The target is an ArsR family transcriptional regulator from Halodesulfovibrio.

Target sequence: MNNLTQTFKALSDQNRLRIIVTLMEYDELCACQFTELLGIAGATVSRHLGVLHNAGLVQSRKDGRWIFYSLSNTAASCRPVLDWIREEARSCPEVKEDMARLSKILACNPEEICRKQRTGA

Starting binder sequence: QNFDYSGWTPSEARMAVRLASRAVAFFERKGKDPAKVELAKDAHQMFLELREVKRREEAAENQ

Predicted starting complex, target first:
């Protein structure tokens, strides 16, 4: 029950749901790519990723100066909820719109995206 | 129960009710393991109570 409660709390935000659905379709993304996709402040994205990480829904790895996020390998108790979200997302128009935007974002060099966001350029 | 409701916002409580309701419908529709249906129903009931607690706290703050 406690893990289920924490999972639902972590998923009870529209942008956190968008992050989770994105990671169901793509193996991993960096915070800059989420910032570009969601169109919200980078600090807010970092906070959302932290909430998801603390709930055990996402994991991170460092590659030099980059932090990449993916769905957690140890979220076995959350799997039924994640399976349900995956099924619900299949026909969601907002998800289709996010995936179309993400394909354009992924065509860009991630280092350039992060640099632009940091410098405002 | 060992739940700490103090960290929840009213908006989170309302969304949790909606999510749990959809999870119940999903598990019932698919004819899944009865234990998963019961777990989803228990979570839904708990979030209904949480939503009421947060609604009352919000109303008390506005007095």
């Amino acid at each position: 029950m406690n893990n289920l409660t924490q999972t639902f709390k972590a998923l009870s935000d529209q942008n956190r749901l968008r992050i989770i659905v994105t990671l169901m379709e793509y193996d991993e993304l960096c915070a800059c790519q989420f910032t570009e996709l969601l169109g919200i402040a980078g600090a807010t994205v970092s906070r959302h990723l932290g909430v998801l990480h603390n709930a055990g829904l996402v994991q991170s790895r460092k590659d030099g100066r980059w932090i990449f996020y993916s769905l957690s390998n140890t979220a076995a108790s959350c799997r039924p909820v994640l399976d349900w979200i995956r099924e619900e997302a299949r026909s969601c128009p907002e998800v289709k719109e996010d995936m179309a935007r993400l394909s354009k974002i992924l065509a860009c060099n991630p280092e350039e995206i992060c640099r632009k966001q940091r410098t405002g350029a | 129960q060992n739940f700490d409701y103090s960290g929840w916002t009213p908006s989170e409580a309302r969304m949790a009710v909606r999510l749990a309701s959809r999870a119940v419908a999903f598990f019932e529709r698919k004819g899944k393991d009865p234990a998963k249906v019961e777990l989803a129903k228990d979570a839904h009931q708990m979030f209904l109570e949480l939503r009421e607690v947060k609604r009352r706290e919000e109303a008390a703050e506005n007095q």

All structures here are predicted, and every binding outcome is computed from them rather than measured.

## Round 1: F27M

With F27M, the binder likely ranks above the starting design. The start cannot be placed on the target with confidence, whereas the variant docks with M27, on its first helix, against the target's P80. A flexible methionine may fit beside the proline ring more easily than a rigid phenyl group, although there are no earlier contacts for comparison. The variant becomes the current lead.

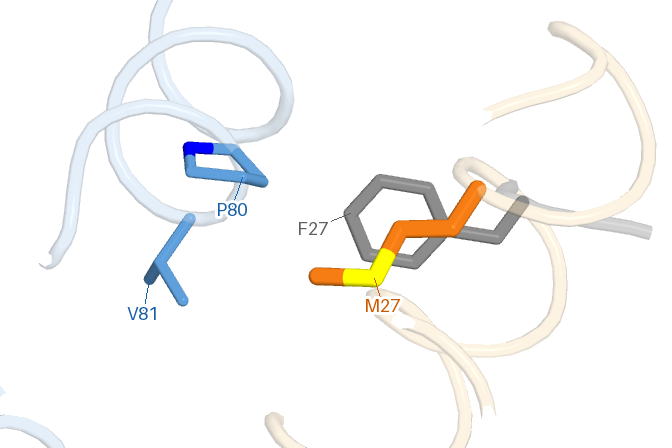
F27M near the target's P80 and V81, with the old side chain in gray, the new one in orange and target residues in blue. Only one of the repeated predictions is pictured each time, with dashes for its possible hydrogen bonds; some don't hold up in repeat predictions, and the text doesn't count them.

## Round 2: D42A

If D42A is made, the binder is expected to bind about equally well. D42, on the binder's second helix, rests against the target's M1, which the shorter alanine only grazes. Neither this contact nor the negative charge seems to contribute much, and the swap is not kept.

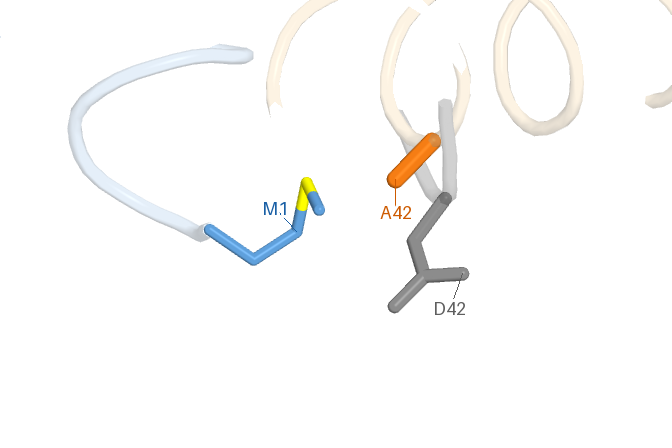
D42A beside the target's M1.

## Round 3: A20M/F26I

Carrying A20M/F26I, the binder is predicted to bind worse than the current lead. On the lead's first helix, A20 meets the target's F8, and F26 lies across the target's D83, W84 and E87. The variant has no reliable placement. Methionine may crowd F8, or isoleucine may cover less surface than the aromatic ring, but the two effects cannot be separated.

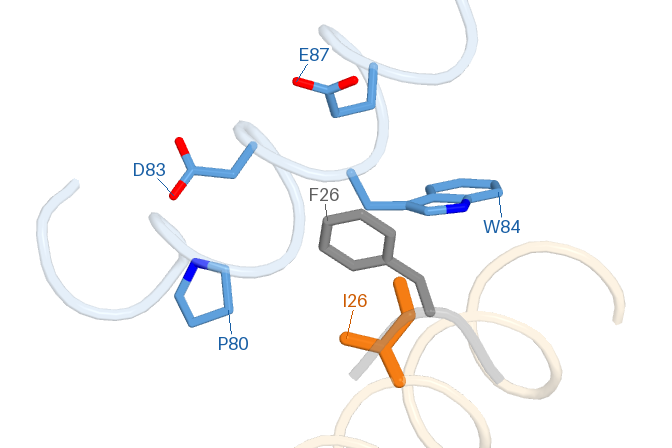
F26I with the target's P80, D83, W84 and E87.

## Round 4: E12R/K30R

The E12R/K30R variant's modelled grip on the target is far looser than before. In the current lead, E12 forms salt bridges with the target's K9 and R16, while K30, at the other end of the first helix, only brushes the target's E87. The variant no longer docks convincingly. Placing arginine among positive charges at position 12 is the more plausible cause, since K30R preserves charge, but neither swap is tested alone.

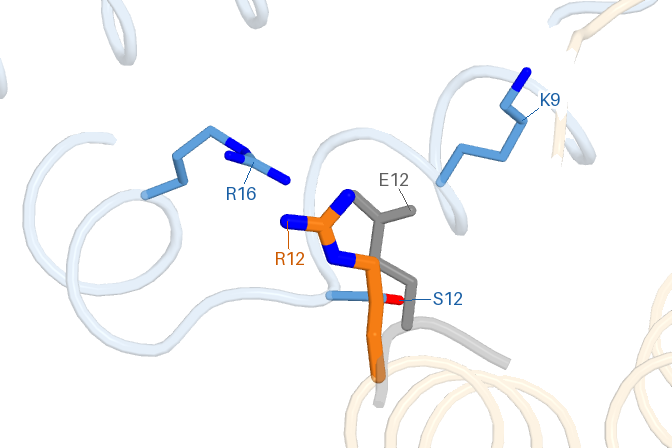
E12R with the target's K9, S12 and R16.

## Round 5: L19V/L39P

With L19V/L39P, the binder likely ranks below the current lead. The binder's L19, on the first helix, nestles among the target's hydrophobic F8, L11 and W84, and its L39, on the second, skims the target's M1 and L4. After the swaps, the binding mode is uncertain. Valine may be too short for the hydrophobic patch, and proline may distort the second helix; either could account for the decline.

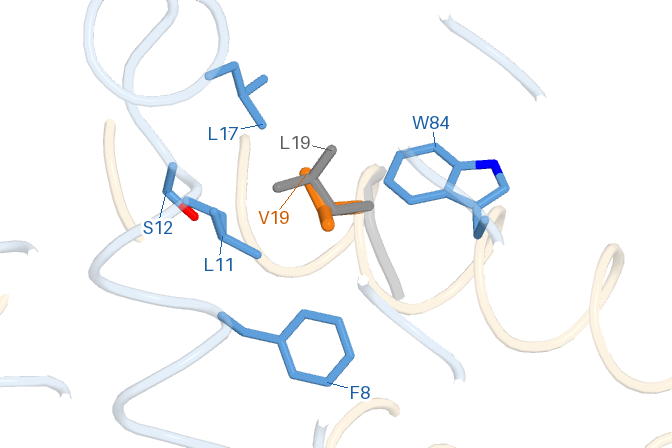
L19V among the target's F8, L11, S12, L17 and W84.

## Round 6: L39I/A40G

If L39I/A40G is made, the binder is expected to bind worse. Both second-helix residues have only marginal contact with the target in the current lead, L39 with M1 and L4, and A40 with L4, yet the variant lacks a dependable pose. The contacts therefore explain little. Glycine and the β-branched isoleucine favor helices less than the residues they replace, so the cost may lie in the binder's own fold.

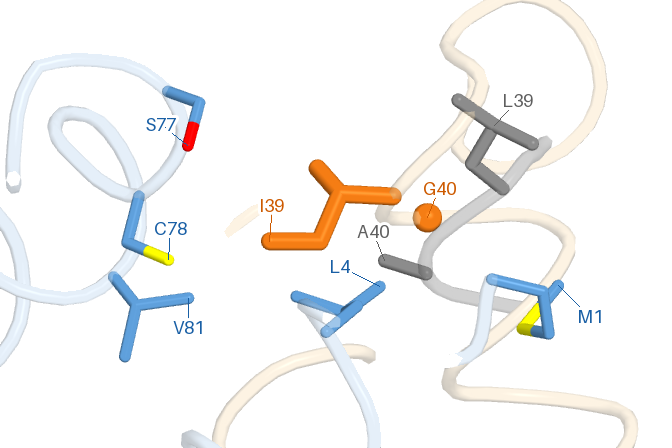
L39I/A40G laid onto the earlier design's pose, near the target's M1, L4, S77, C78 and V81.

## Round 7: F26W

Carrying F26W, the binder is predicted to bind far better than the current lead. Tryptophan keeps the packing against the target's D83, W84 and E87 and adds a hydrogen bond to E87. Nearby, the binder's K30 gains a salt bridge with E87, while its K32 loses one with D83. The indole probably suits this partly polar surface because it combines a broad aromatic face with a hydrogen-bond donor that phenylalanine lacks. F26W joins F27M in the current lead.

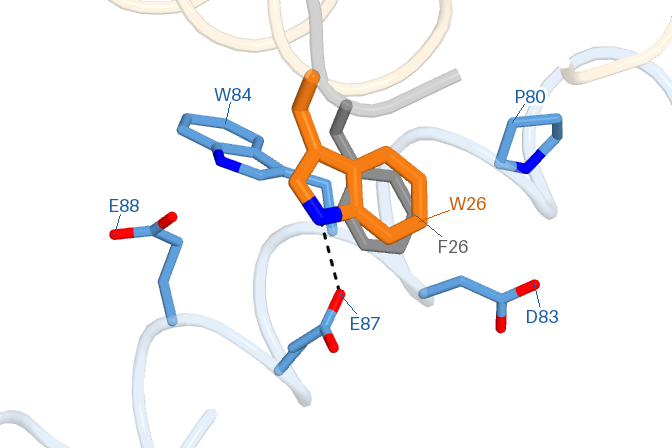
F26W with the target's P80, D83, W84, E87 and E88.

## Round 8: L39Q

The L39Q variant's predicted grip is looser than that of the current lead. The binder's L39 lightly touches the target's M1, L4 and S77, and glutamine stays near L4 and S77 but loses M1. So small a change in contacts is a weak explanation, though a polar amide may be less comfortable than leucine at this largely nonpolar edge. Leucine stays.

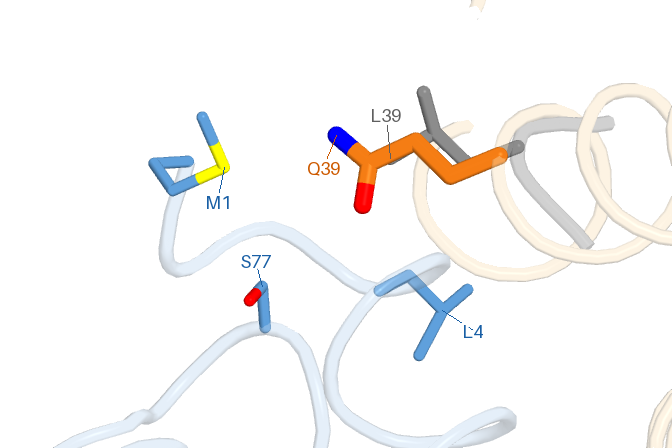
L39Q beside the target's M1, L4 and S77.

## Round 9: W26N

With W26N, the binder likely ranks far below the current lead. W26 supplies packing against the target's D83, W84 and E87 along with the hydrogen bond to E87, and without it the binder cannot be positioned reliably. Asparagine can also donate a hydrogen bond, so a donor alone appears insufficient without the reach and area of the ring.

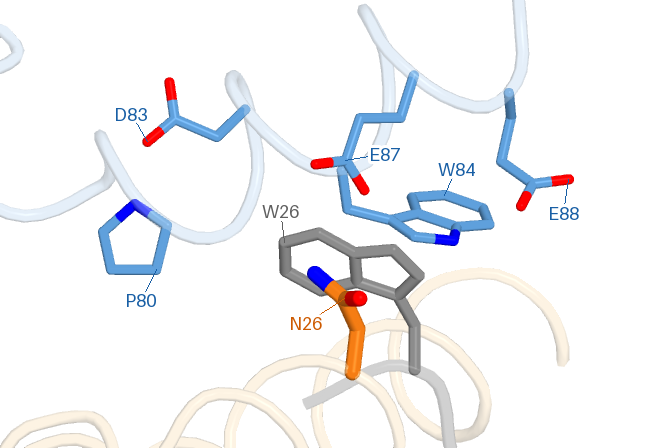
W26N with the target's P80, D83, W84, E87 and E88.

## Round 10: A20V/W26H

If A20V/W26H is made, the binder is expected to bind far worse. The current lead sets A20 against the target's F8 and W26 against the target's D83, W84 and E87, but the variant yields no trustworthy complex. Histidine is aromatic yet smaller and more polar than tryptophan, while valine adds bulk beside F8. This round alone cannot assign the loss to either swap.

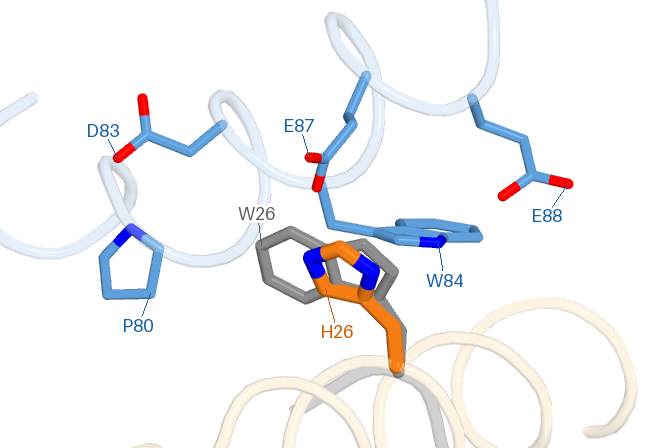
W26H with the target's P80, D83, W84, E87 and E88.

## Round 11: K36D/D42Q

Carrying K36D/D42Q, the binder is predicted to bind better than the current lead. On the second helix, D36 sits against the target's P80 just as K36 does, and Q42 gives up the contact with the target's M1 without forming a stable replacement. These contacts do not explain the gain. Aspartate near the start of a helix can stabilize it, but neither swap can be credited individually. Both are carried forward.

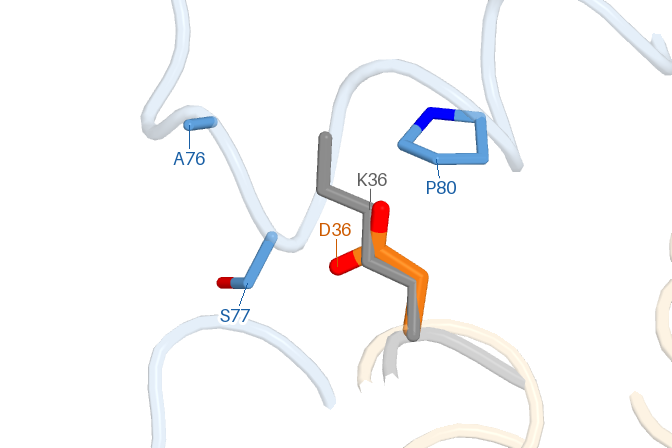
K36D near the target's A76, S77 and P80.

## Round 12: W26R

The W26R variant's computed grip is far looser than before. Tryptophan's packing and hydrogen bond give way to a complex with no well-defined arrangement. Arginine might seem a natural partner for the target's acidic D83 and E87, but complementary charge apparently cannot replace a large, rigid ring against the target's W84. The current lead retains W26.

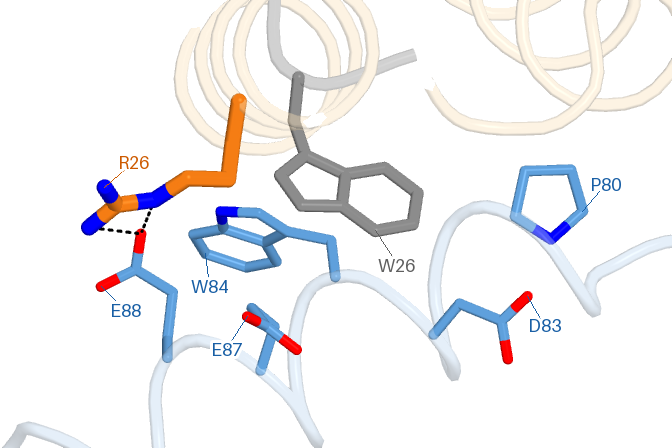
W26R with the target's P80, D83, W84, E87 and E88.

## Round 13: L19V/F47S

With L19V/F47S, the binder likely ranks far below the current lead. The binder's L19 engages the target's F8, L11 and W84, and its F47 reaches from the second helix to the target's T5 and F8. The variant has no credible docking. Both swaps remove nonpolar bulk around F8, which plausibly leaves that ring poorly covered, although their separate shares are unknown.

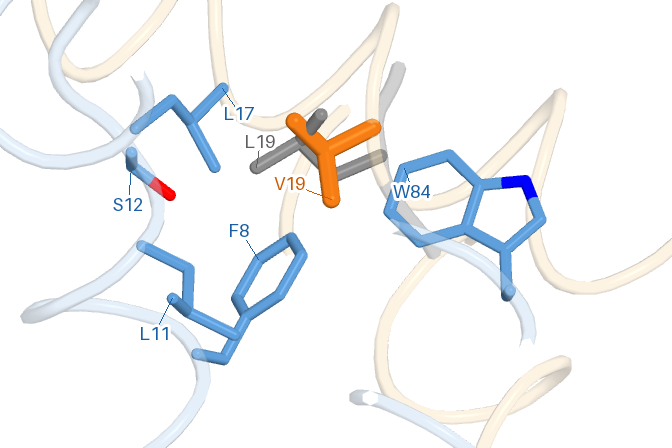
L19V with the target's F8, L11, S12, L17 and W84.

## Round 14: K30H

If K30H is made, the binder is expected to bind about as well as the current lead. The salt bridge from the binder's K30 to the target's E87 disappears, histidine makes no lasting contact, and the binder's W26 also loses its hydrogen bond to E87. These polar links thus seem dispensable, which suggests that tryptophan's advantage comes mainly from packing. The swap is not adopted.

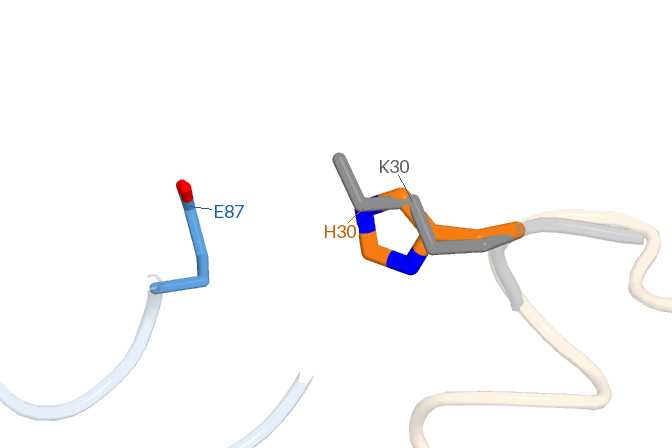
K30H beside the target's E87.

## Round 15: E12D

Carrying E12D, the binder is predicted to bind far worse than the current lead. Aspartate loses the salt bridges to the target's K9 and R16 and keeps only a faint touch on K9 and S12. The binder also loses the backbone hydrogen bond from its G7 to K9 and the packing of its M15 against the target's L17. Since the charge is unchanged, glutamate's extra methylene probably provides the reach that this site requires.

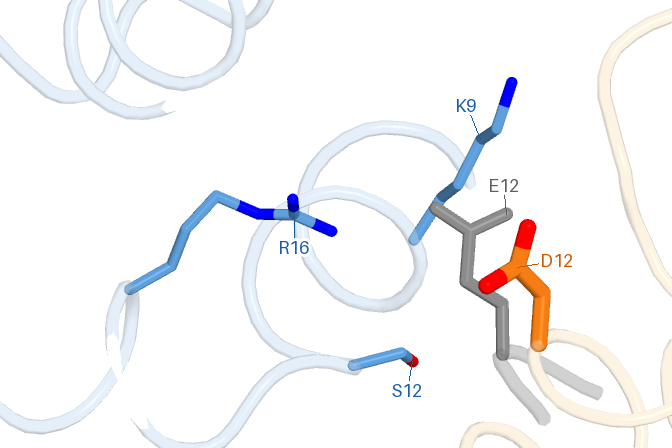
E12D with the target's K9, S12 and R16.

## Round 16: A20V

The A20V variant's modelled grip is no tighter or looser than before, and the current lead stands. Valine meets the target's F8 as alanine does, while the binder's A43 loses its contact with that ring, so the extra bulk may simply trade one contact for another. This tolerance points to W26H as the likely cause of the loss in round 10.

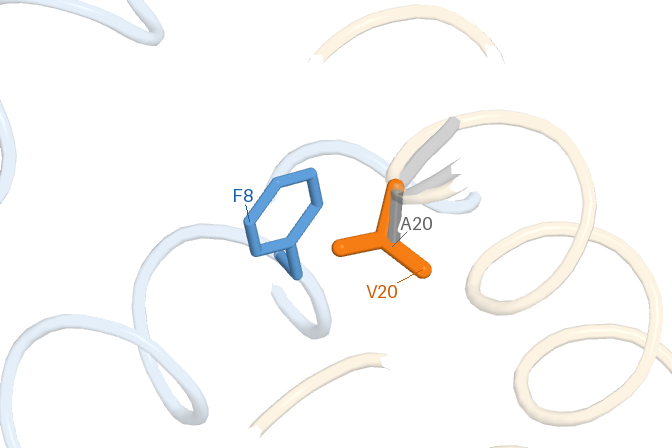
A20V beside the target's F8.

## The final design and the target's preferences

The best design overall is the lead from round 11, which carries F26W/F27M/K36D/D42Q. It has a confidently modelled interface and is predicted to bind far better than the start.

Final binder sequence: QNFDYSGWTPSEARMAVRLASRAVAWMERKGKDPADVELAKQAHQMFLELREVKRREEAAENQ

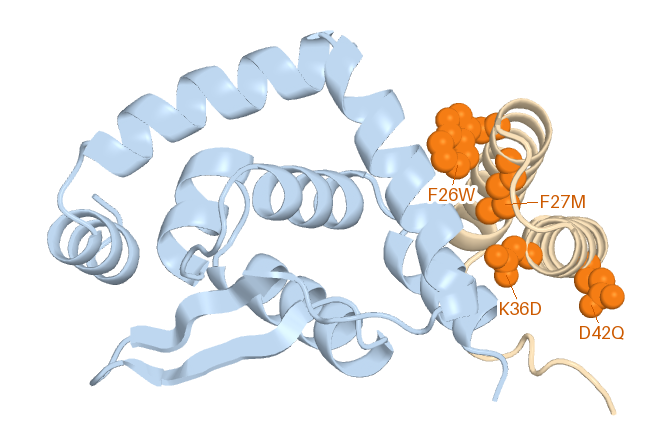
The final complex, with the target in pale blue, the binder in pale orange and the side chains that differ from the start as orange spheres.

The predictions favor a binder whose first helix is anchored at two sites. Position 12 needs glutamate, which has both the charge and the length to pair with the target's K9 and R16. Position 26 does best with tryptophan spread over the target's D83, W84 and E87; phenylalanine is much less effective, and asparagine and arginine also fall far short. Next to it, methionine is preferred to phenylalanine at position 27, against the target's P80 and V81.

Between these anchors, the binder's L19, A20, A23, A43 and F47 surround the target's F8. The predictions favor keeping this cluster nonpolar, with large side chains at 19 and 47, although the evidence for those two comes only from paired swaps. On the second helix, leucine is preferred to glutamine at 39, and D36 with Q42 is favored as a pair. There is more freedom at binder positions 20, 30 and 42, which accept valine, histidine and alanine respectively with little predicted change. The changes to avoid are shortening E12 or reversing its charge, giving up the large ring at 26 and, more tentatively, thinning the packing around the target's F8 or placing proline or glycine in the binder's second helix.